The target is the type II toxin-antitoxin system HicB family antitoxin from Conchiformibius steedae.

Target sequence: MDTELNIMMHHPADYTISIKREVIEGELVFVARVAELPDLEDYGSDYREAYELICETIELSQAAFIQQDNIFPMPQKYTQAKPQAAQLDYALT

Starting nanobody, numbered sequentially along the chain: QVQLVESGGGLVQAGGSLRLSCAASGSRRIIIEMGWYRQAPGKQRELVAAILLKTYINYADSVKGRFTLSRDNAKNTVYLQMNSLKPEDTAVYYCNVLQRDEYWGQGTQVTVSS

None of these binders has been made or tested, so all structures and effects on binding are computed predictions.

What does Y56->T + L98->F do to the starting nanobody? In CDR2, Y56 rests against the target's F65, while L98 in CDR3 just grazes the target's A64.

Prediction: The modelled interface improves, making this candidate the current lead. T56 keeps target F65 and also reaches N70, and F98 settles against target L60. Either the compact threonine or the larger hydrophobic ring could be responsible.

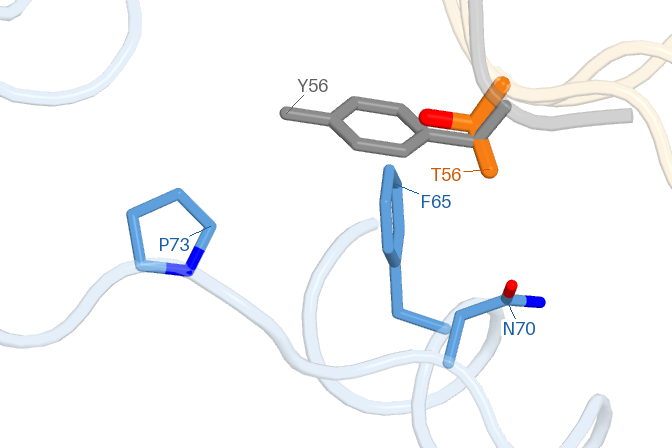
Y56->T near target F65, N70 and P73, with the old side chain in gray, the new one in orange and target residues in blue. Throughout, dashed lines are the polar contacts of just the one model drawn; only those that persist from model to model count as bonds in the text.

How does I30->S + T56->F + F98->L compare? I30 in CDR1 leans on target L40, T56 touches target F65 and N70, and F98 meets target L60.

Prediction: It scores below the current lead. S30 hydrogen-bonds to target E41 and D42 but leaves L40, F56 misses target N70, and L98 only skims target A64. Binder N58 also loses its hydrogen bond to N70. The polar gains apparently fail to repay these losses.

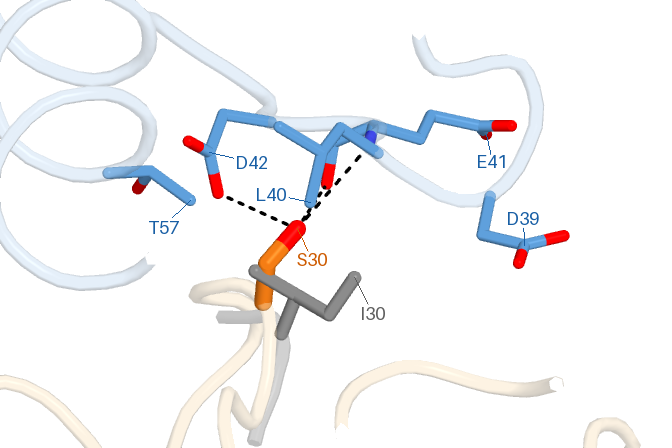
I30->S beside target L40, E41 and D42.

What about K54->W + R100->Y? K54 in CDR2 lies against the target's loop residue D39, and R100 in CDR3 against its helix residues E56 and L60.

Prediction: Predicted affinity decreases sharply. W54 finds no lasting partner, Y100 keeps only target E56, and binder T56 and N58 slip from target F65 and N70, respectively. A bulky indole may be a poor neighbor for the acidic loop, though the tyrosine could share the blame.

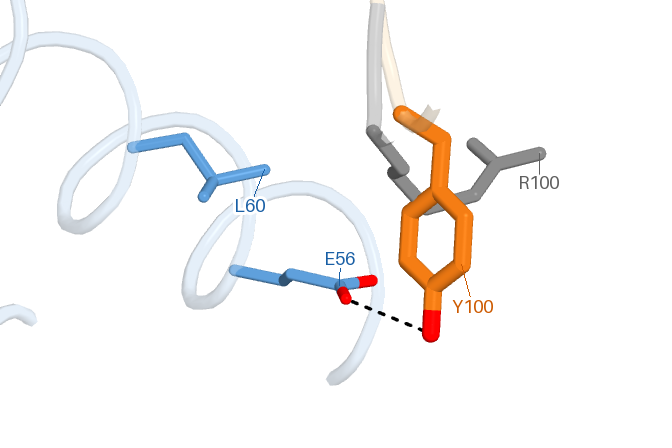
R100->Y beside target E56 and L60.

What happens with R28->I + Q99->L? R28 in CDR1 forms a salt bridge with target E27 and lies along Y43, both strand residues. Q99 in CDR3 brushes target L60.

Prediction: This candidate underperforms badly in silico. I28 drops out of contact, while L99 stays as peripheral as the glutamine. The likely cost is the arginine, whose reach and positive charge isoleucine cannot supply.

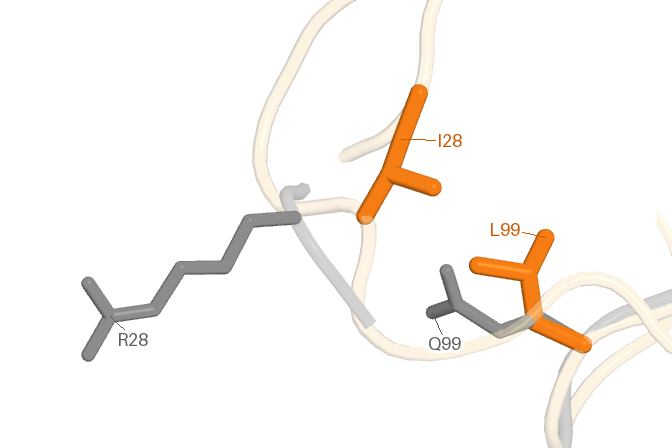
R28->I + Q99->L, with the old binder overlaid on the new pose and no target residue near enough to draw.

Where does I30->T + K54->N land? Both positions face the same target loop, I30 touching its L40 and K54 its D39.

Prediction: The pair is predicted to boost binding and becomes the current lead. T30 holds target L40, adds T57, and hydrogen-bonds to D42 and the backbone of E41. N54 only brushes target D39. Threonine offers both a methyl for packing and a hydroxyl for polar partners, which plausibly explains the gain, although the changes are not tested separately.

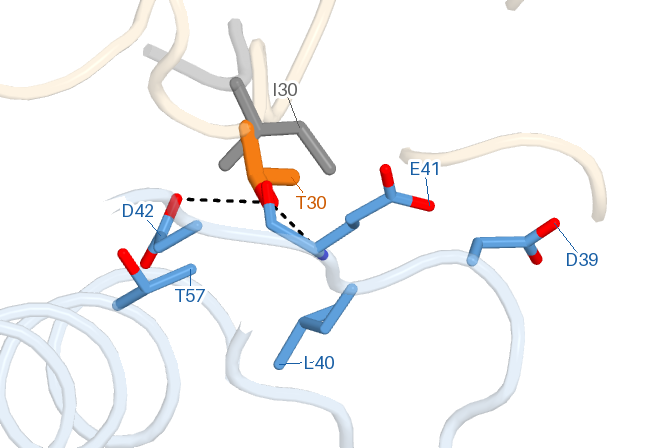
I30->T among target L40, E41, D42 and T57.

What follows from R28->N + R29->Y in CDR1? R28 engages target E27 and Y43. R29 makes a salt bridge with target E56 and hydrogen-bonds to target T57 and the backbone of target L53.

Prediction: The modelled interface deteriorates. N28 has just a backbone hydrogen bond with target Y43, and Y29 rests on target D42 and L53. Binder R100 takes over the hydrogen bonds of R29, but removing both positive charges probably matches this acidic surface less well.

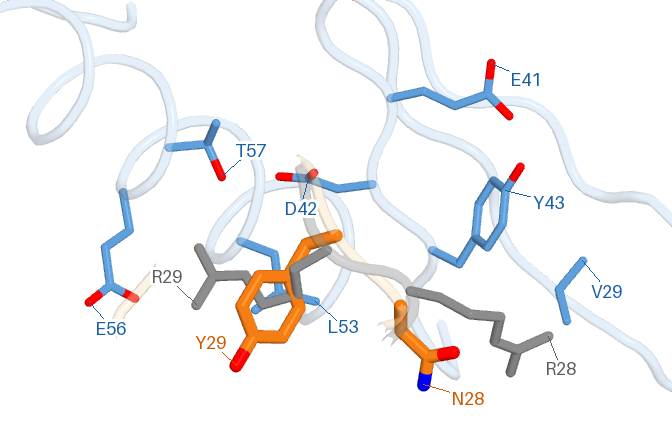
R28->N + R29->Y near target D42, Y43, L53 and E56.

How does T30->S + L52->I + Q99->K fare? T30 bridges target L40, E41, D42 and T57. L52 in CDR2 covers target A64, F65 and Q68, and Q99 grazes target L60.

Prediction: It scores far below the current lead. I52 and K99 keep the same partners, but S30 lets go of target D42 and T57, and binder R29 loses its polar links to the helix. The missing methyl may let CDR1 shift, though the other changes could contribute.

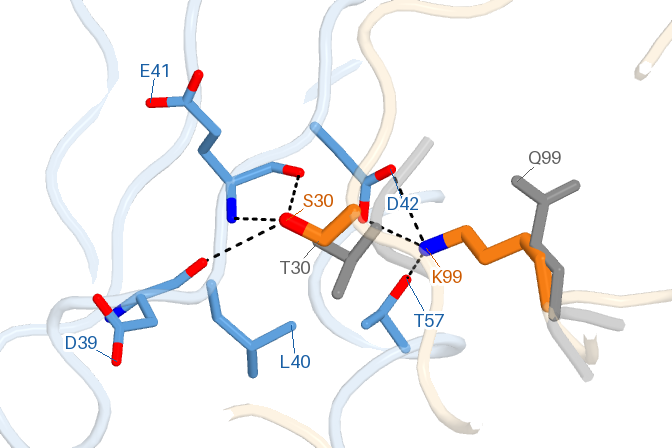
T30->S + Q99->K, shown with target D39, L40, E41, D42 and T57.

What is the effect of L52->F + L53->V? These binder leucines flank the target's F65, with L52 also touching target A64 and Q68, and L53 touching target L40.

Prediction: The changes are predicted to diminish binding greatly. Both residues keep their partners, F52 adding target N70 and V53 adding target D39, while binder T30 loses a hydrogen bond to target D42. The contacts hardly explain so large a drop, but shape may matter more here than the extent of contact.

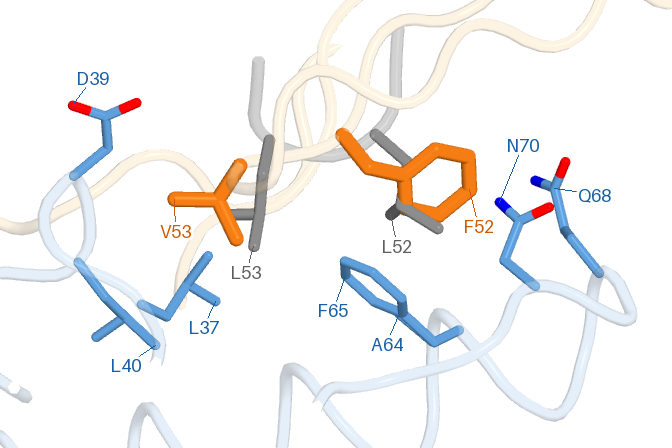
L52->F + L53->V near target L40, A64, F65 and Q68.

What comes of E33->T + A50->T? E33 in CDR1 hydrogen-bonds to target Q68, and A50 in CDR2 has no regular partner on the target.

Prediction: Predicted affinity is essentially unchanged, so the current lead stays. T33 falls out of contact and T50 lightly meets target Q68. The glutamate's hydrogen bond seems dispensable, perhaps because water serves about as well.

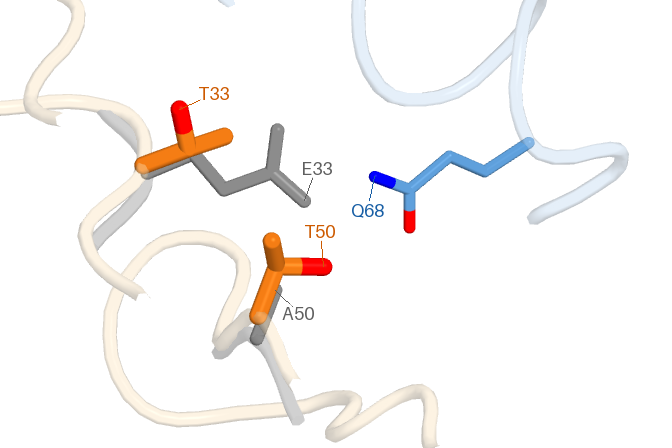
E33->T + A50->T beside target Q68.

And R29->M + T56->Q? R29 is tied to the target's helix at L53, E56 and T57, while T56 now touches only target N70.

Prediction: The candidate scores level with the current lead and is not kept. M29 lies against target D42 and L53, and Q56 hydrogen-bonds to target N70. Binder R100 again inherits the hydrogen bonds of R29. That arginine appears replaceable, at least with this compensation.

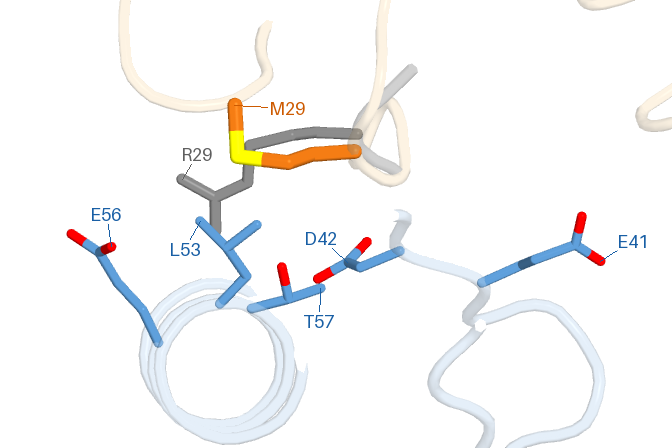
R29->M near target D42, L53, E56 and T57.

What does L53->M + N54->H bring to CDR2? Binder L53 nestles against target L40 and F65, and N54 is in faint contact with target D39.

Prediction: The modelled interface deteriorates severely. M53 keeps the same partners and H54 hydrogen-bonds to target D39, but binder T30 loses its hydrogen bonds to target D42. Reshaping CDR2 may disturb the neighboring CDR1.

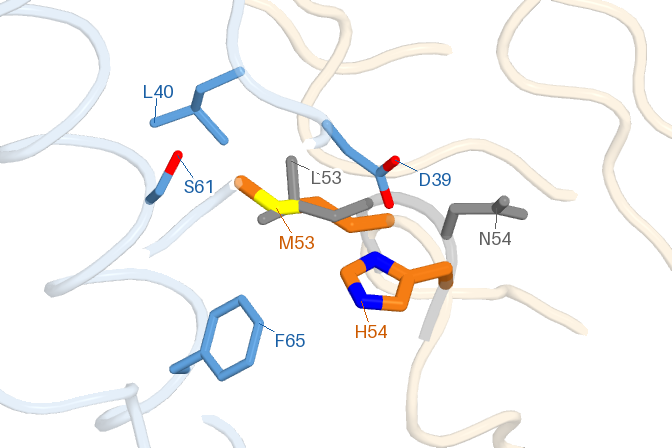
L53->M + N54->H near target D39, L40 and F65.

How does T30->S + N54->K + T56->F perform? T30 spans the target from L40 through D42 and touches T57, N54 skims target D39, and T56 meets target N70.

Prediction: It underperforms by a wide margin in silico. K54 gains a salt bridge with target D39, and F56 stays on N70. However, S30 leaves target D42 and T57, and binder R29 loses its salt bridge with target E56. The new charge pair apparently cannot offset a loosened CDR1.

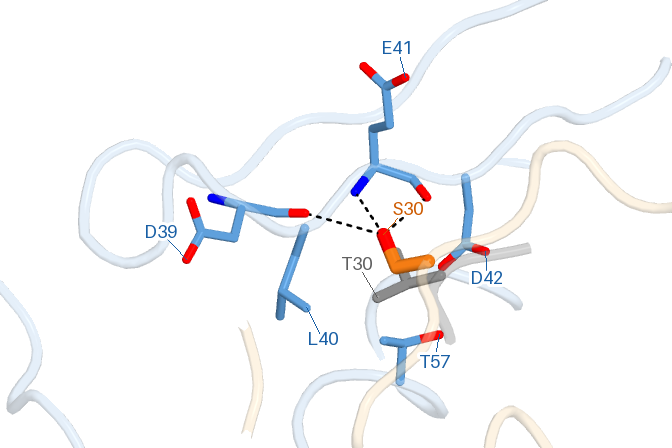
T30->S with target D39, L40, E41 and D42.

What if T30->I + N54->K + T56->Y restores the starting residues at these positions? T30 hydrogen-bonds to target E41 and D42, while N54 and T56 sit by target D39 and N70, respectively.

Prediction: Predicted affinity decreases steeply. I30 touches only target L40, K54 returns to D39, and Y56 to F65. Isoleucine has no hydroxyl, so the lost polar network is a likely cause. F98 is still present and evidently cannot sustain the earlier gains alone.

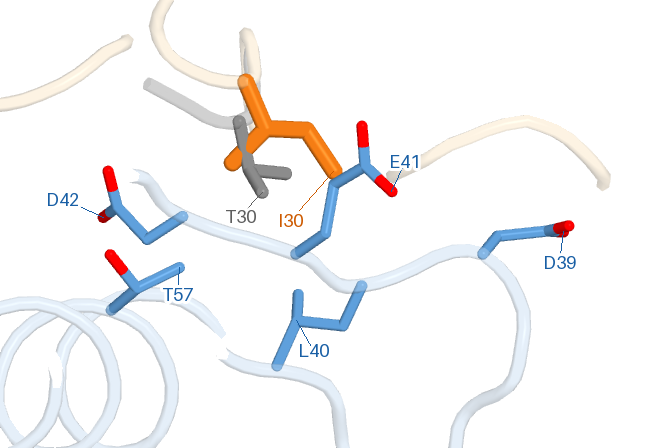
T30->I beside target L40, E41 and D42.

Where does T30->S + N54->V fall? T30 combines hydrogen bonds to target E41 and D42 with packing against L40 and T57, and N54 grazes target D39.

Prediction: It scores below the current lead. S30 retains much of the network but loses target T57 and a hydrogen bond to D42. V54 presses against target D39, a carboxylate its side chain cannot hydrogen-bond with. Either change could account for the decline.

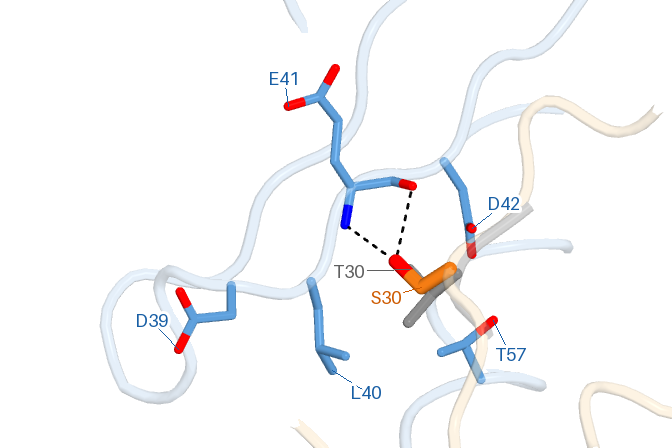
T30->S near target L40, E41, D42 and T57.

What results from I32->L + N54->A? I32 in CDR1 sits on the target's helix at L60 and S61, and N54 lies at the fringe of target D39.

Prediction: The candidate underperforms drastically in silico, and its placement is too uncertain to read contacts from. Isoleucine's branching may be important for fitting the helix, but the alanine cannot be excluded as the cause.

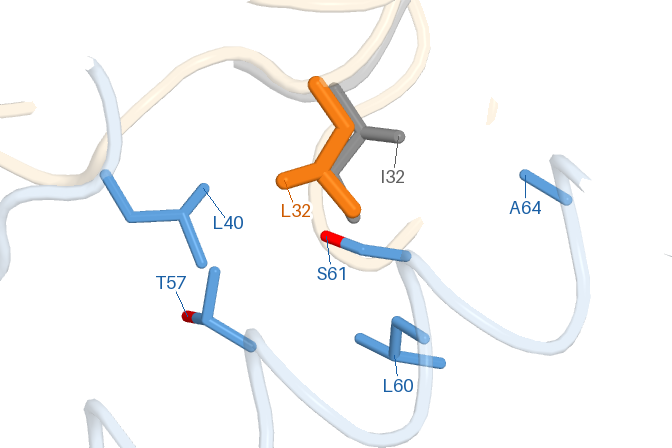
I32->L with target T57, L60, S61 and A64.

How about L53->E + T56->P? Binder L53 contacts the hydrophobic pair of target L40 and F65, and T56 touches target N70.

Prediction: This is predicted to diminish binding heavily. E53 loses target F65, P56 scarcely reaches N70, and binder T30 gives up its hydrogen bonds to target D42. A carboxylate is probably unwelcome on a greasy patch beside target D39, and proline may strain the CDR2 backbone.

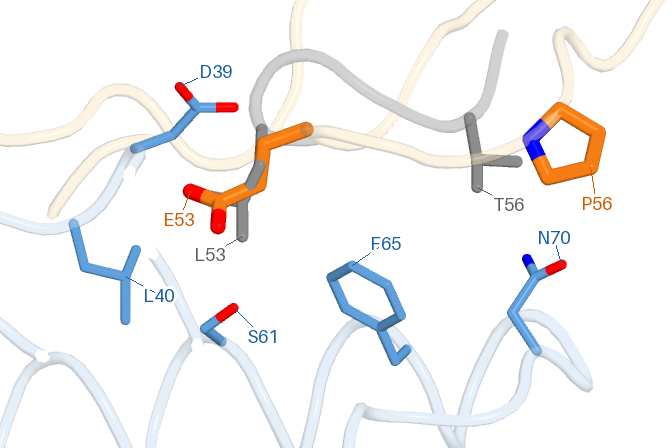
L53->E + T56->P near target D39, L40, F65 and N70.

What happens with E33->T + F98->L + R100->E? E33 hydrogen-bonds to target Q68, F98 now only grazes target L60, and R100 touches L60 while forming a salt bridge with target E56.

Prediction: The candidate outperforms the current lead in silico and replaces it. All the new side chains make only light contact, T33 with target A64, L98 with L60 and A64, and E100 with L60. Elsewhere, binder I32 gains target T57, L52 trades target A64 for N70, and binder L53 gains target D39. Smaller side chains may let CDR1 and CDR2 seat better, but the contacts do not explain why giving up a salt bridge is tolerated.

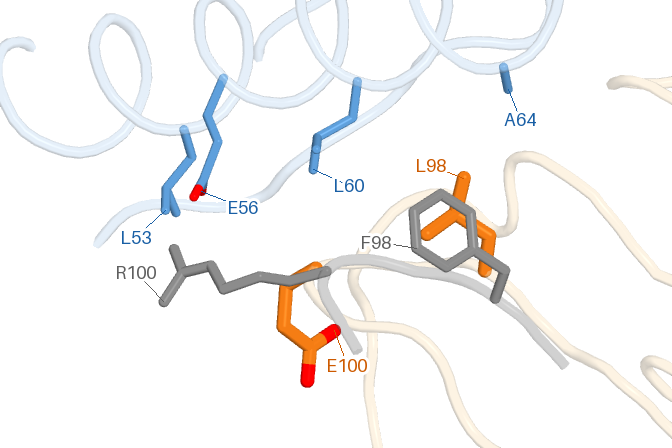
F98->L + R100->E near target L53, E56, L60 and A64.

What does T30->S + N54->K do in this setting? T30 still engages target L40, E41, D42 and T57, and N54 now hydrogen-bonds to target D39.

Prediction: Predicted affinity decreases. S30 keeps some hydrogen bonding but leaves target L40 and T57. K54 lies against target D39 without a hydrogen bond, and binder L53 loses touch with D39. The threonine methyl and the short amide both seem to suit this loop better.

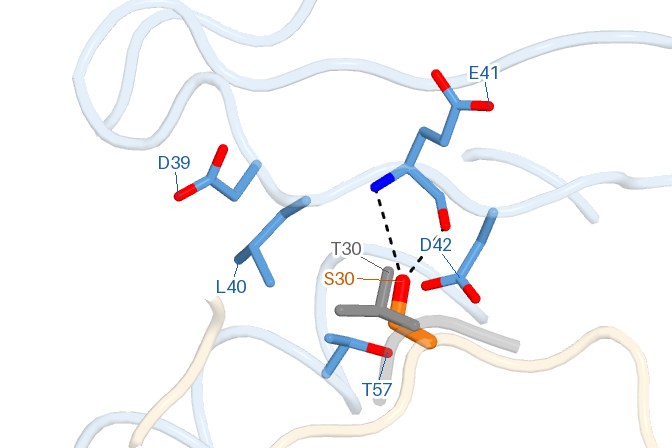
T30->S beside target L40, E41, D42 and T57.

The best design overall carries I30->T + E33->T + K54->N + Y56->T + R100->E, with position 98 back to leucine. It scores far above the starting nanobody, and its interface is modelled with confidence.

Final sequence: QVQLVESGGGLVQAGGSLRLSCAASGSRRTIITMGWYRQAPGKQRELVAAILLNTTINYADSVKGRFTLSRDNAKNTVYLQMNSLKPEDTAVYYCNVLQEDEYWGQGTQVTVSS

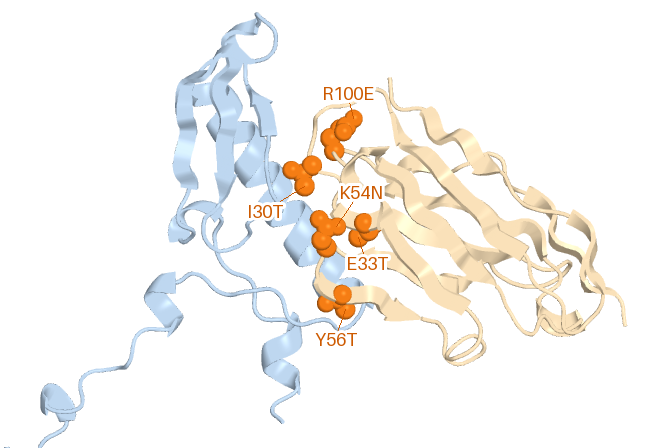
The whole final complex, with the target in pale blue, the binder in pale orange and side chains that differ from the start as orange spheres.

For this target, the predictions favor an interface carried by CDR1 and CDR2. In CDR1, they favor threonine at position 30, where it can pack against target L40 and T57 while hydrogen-bonding to E41 and D42. Every candidate with serine there scores below its lead. They also favor a long, positive R28 facing target E27 and, more tentatively, I32 on the helix at target L60 and S61. Binder R29 pairs with target D42 and E56 but appears more negotiable.

In CDR2, the predictions favor leucines at 52 and 53 around target F65, and modest polar side chains nearby: N54 for target D39, T56 for N70, and N58 for Q68 and N70. CDR3 seems to need only light contact. The things to avoid, judged from changes made in combination, are bulk at 54, aromatic rings at 56, charge or altered shape in the leucine pair, and any new contact that comes at the expense of T30's hold on target D42.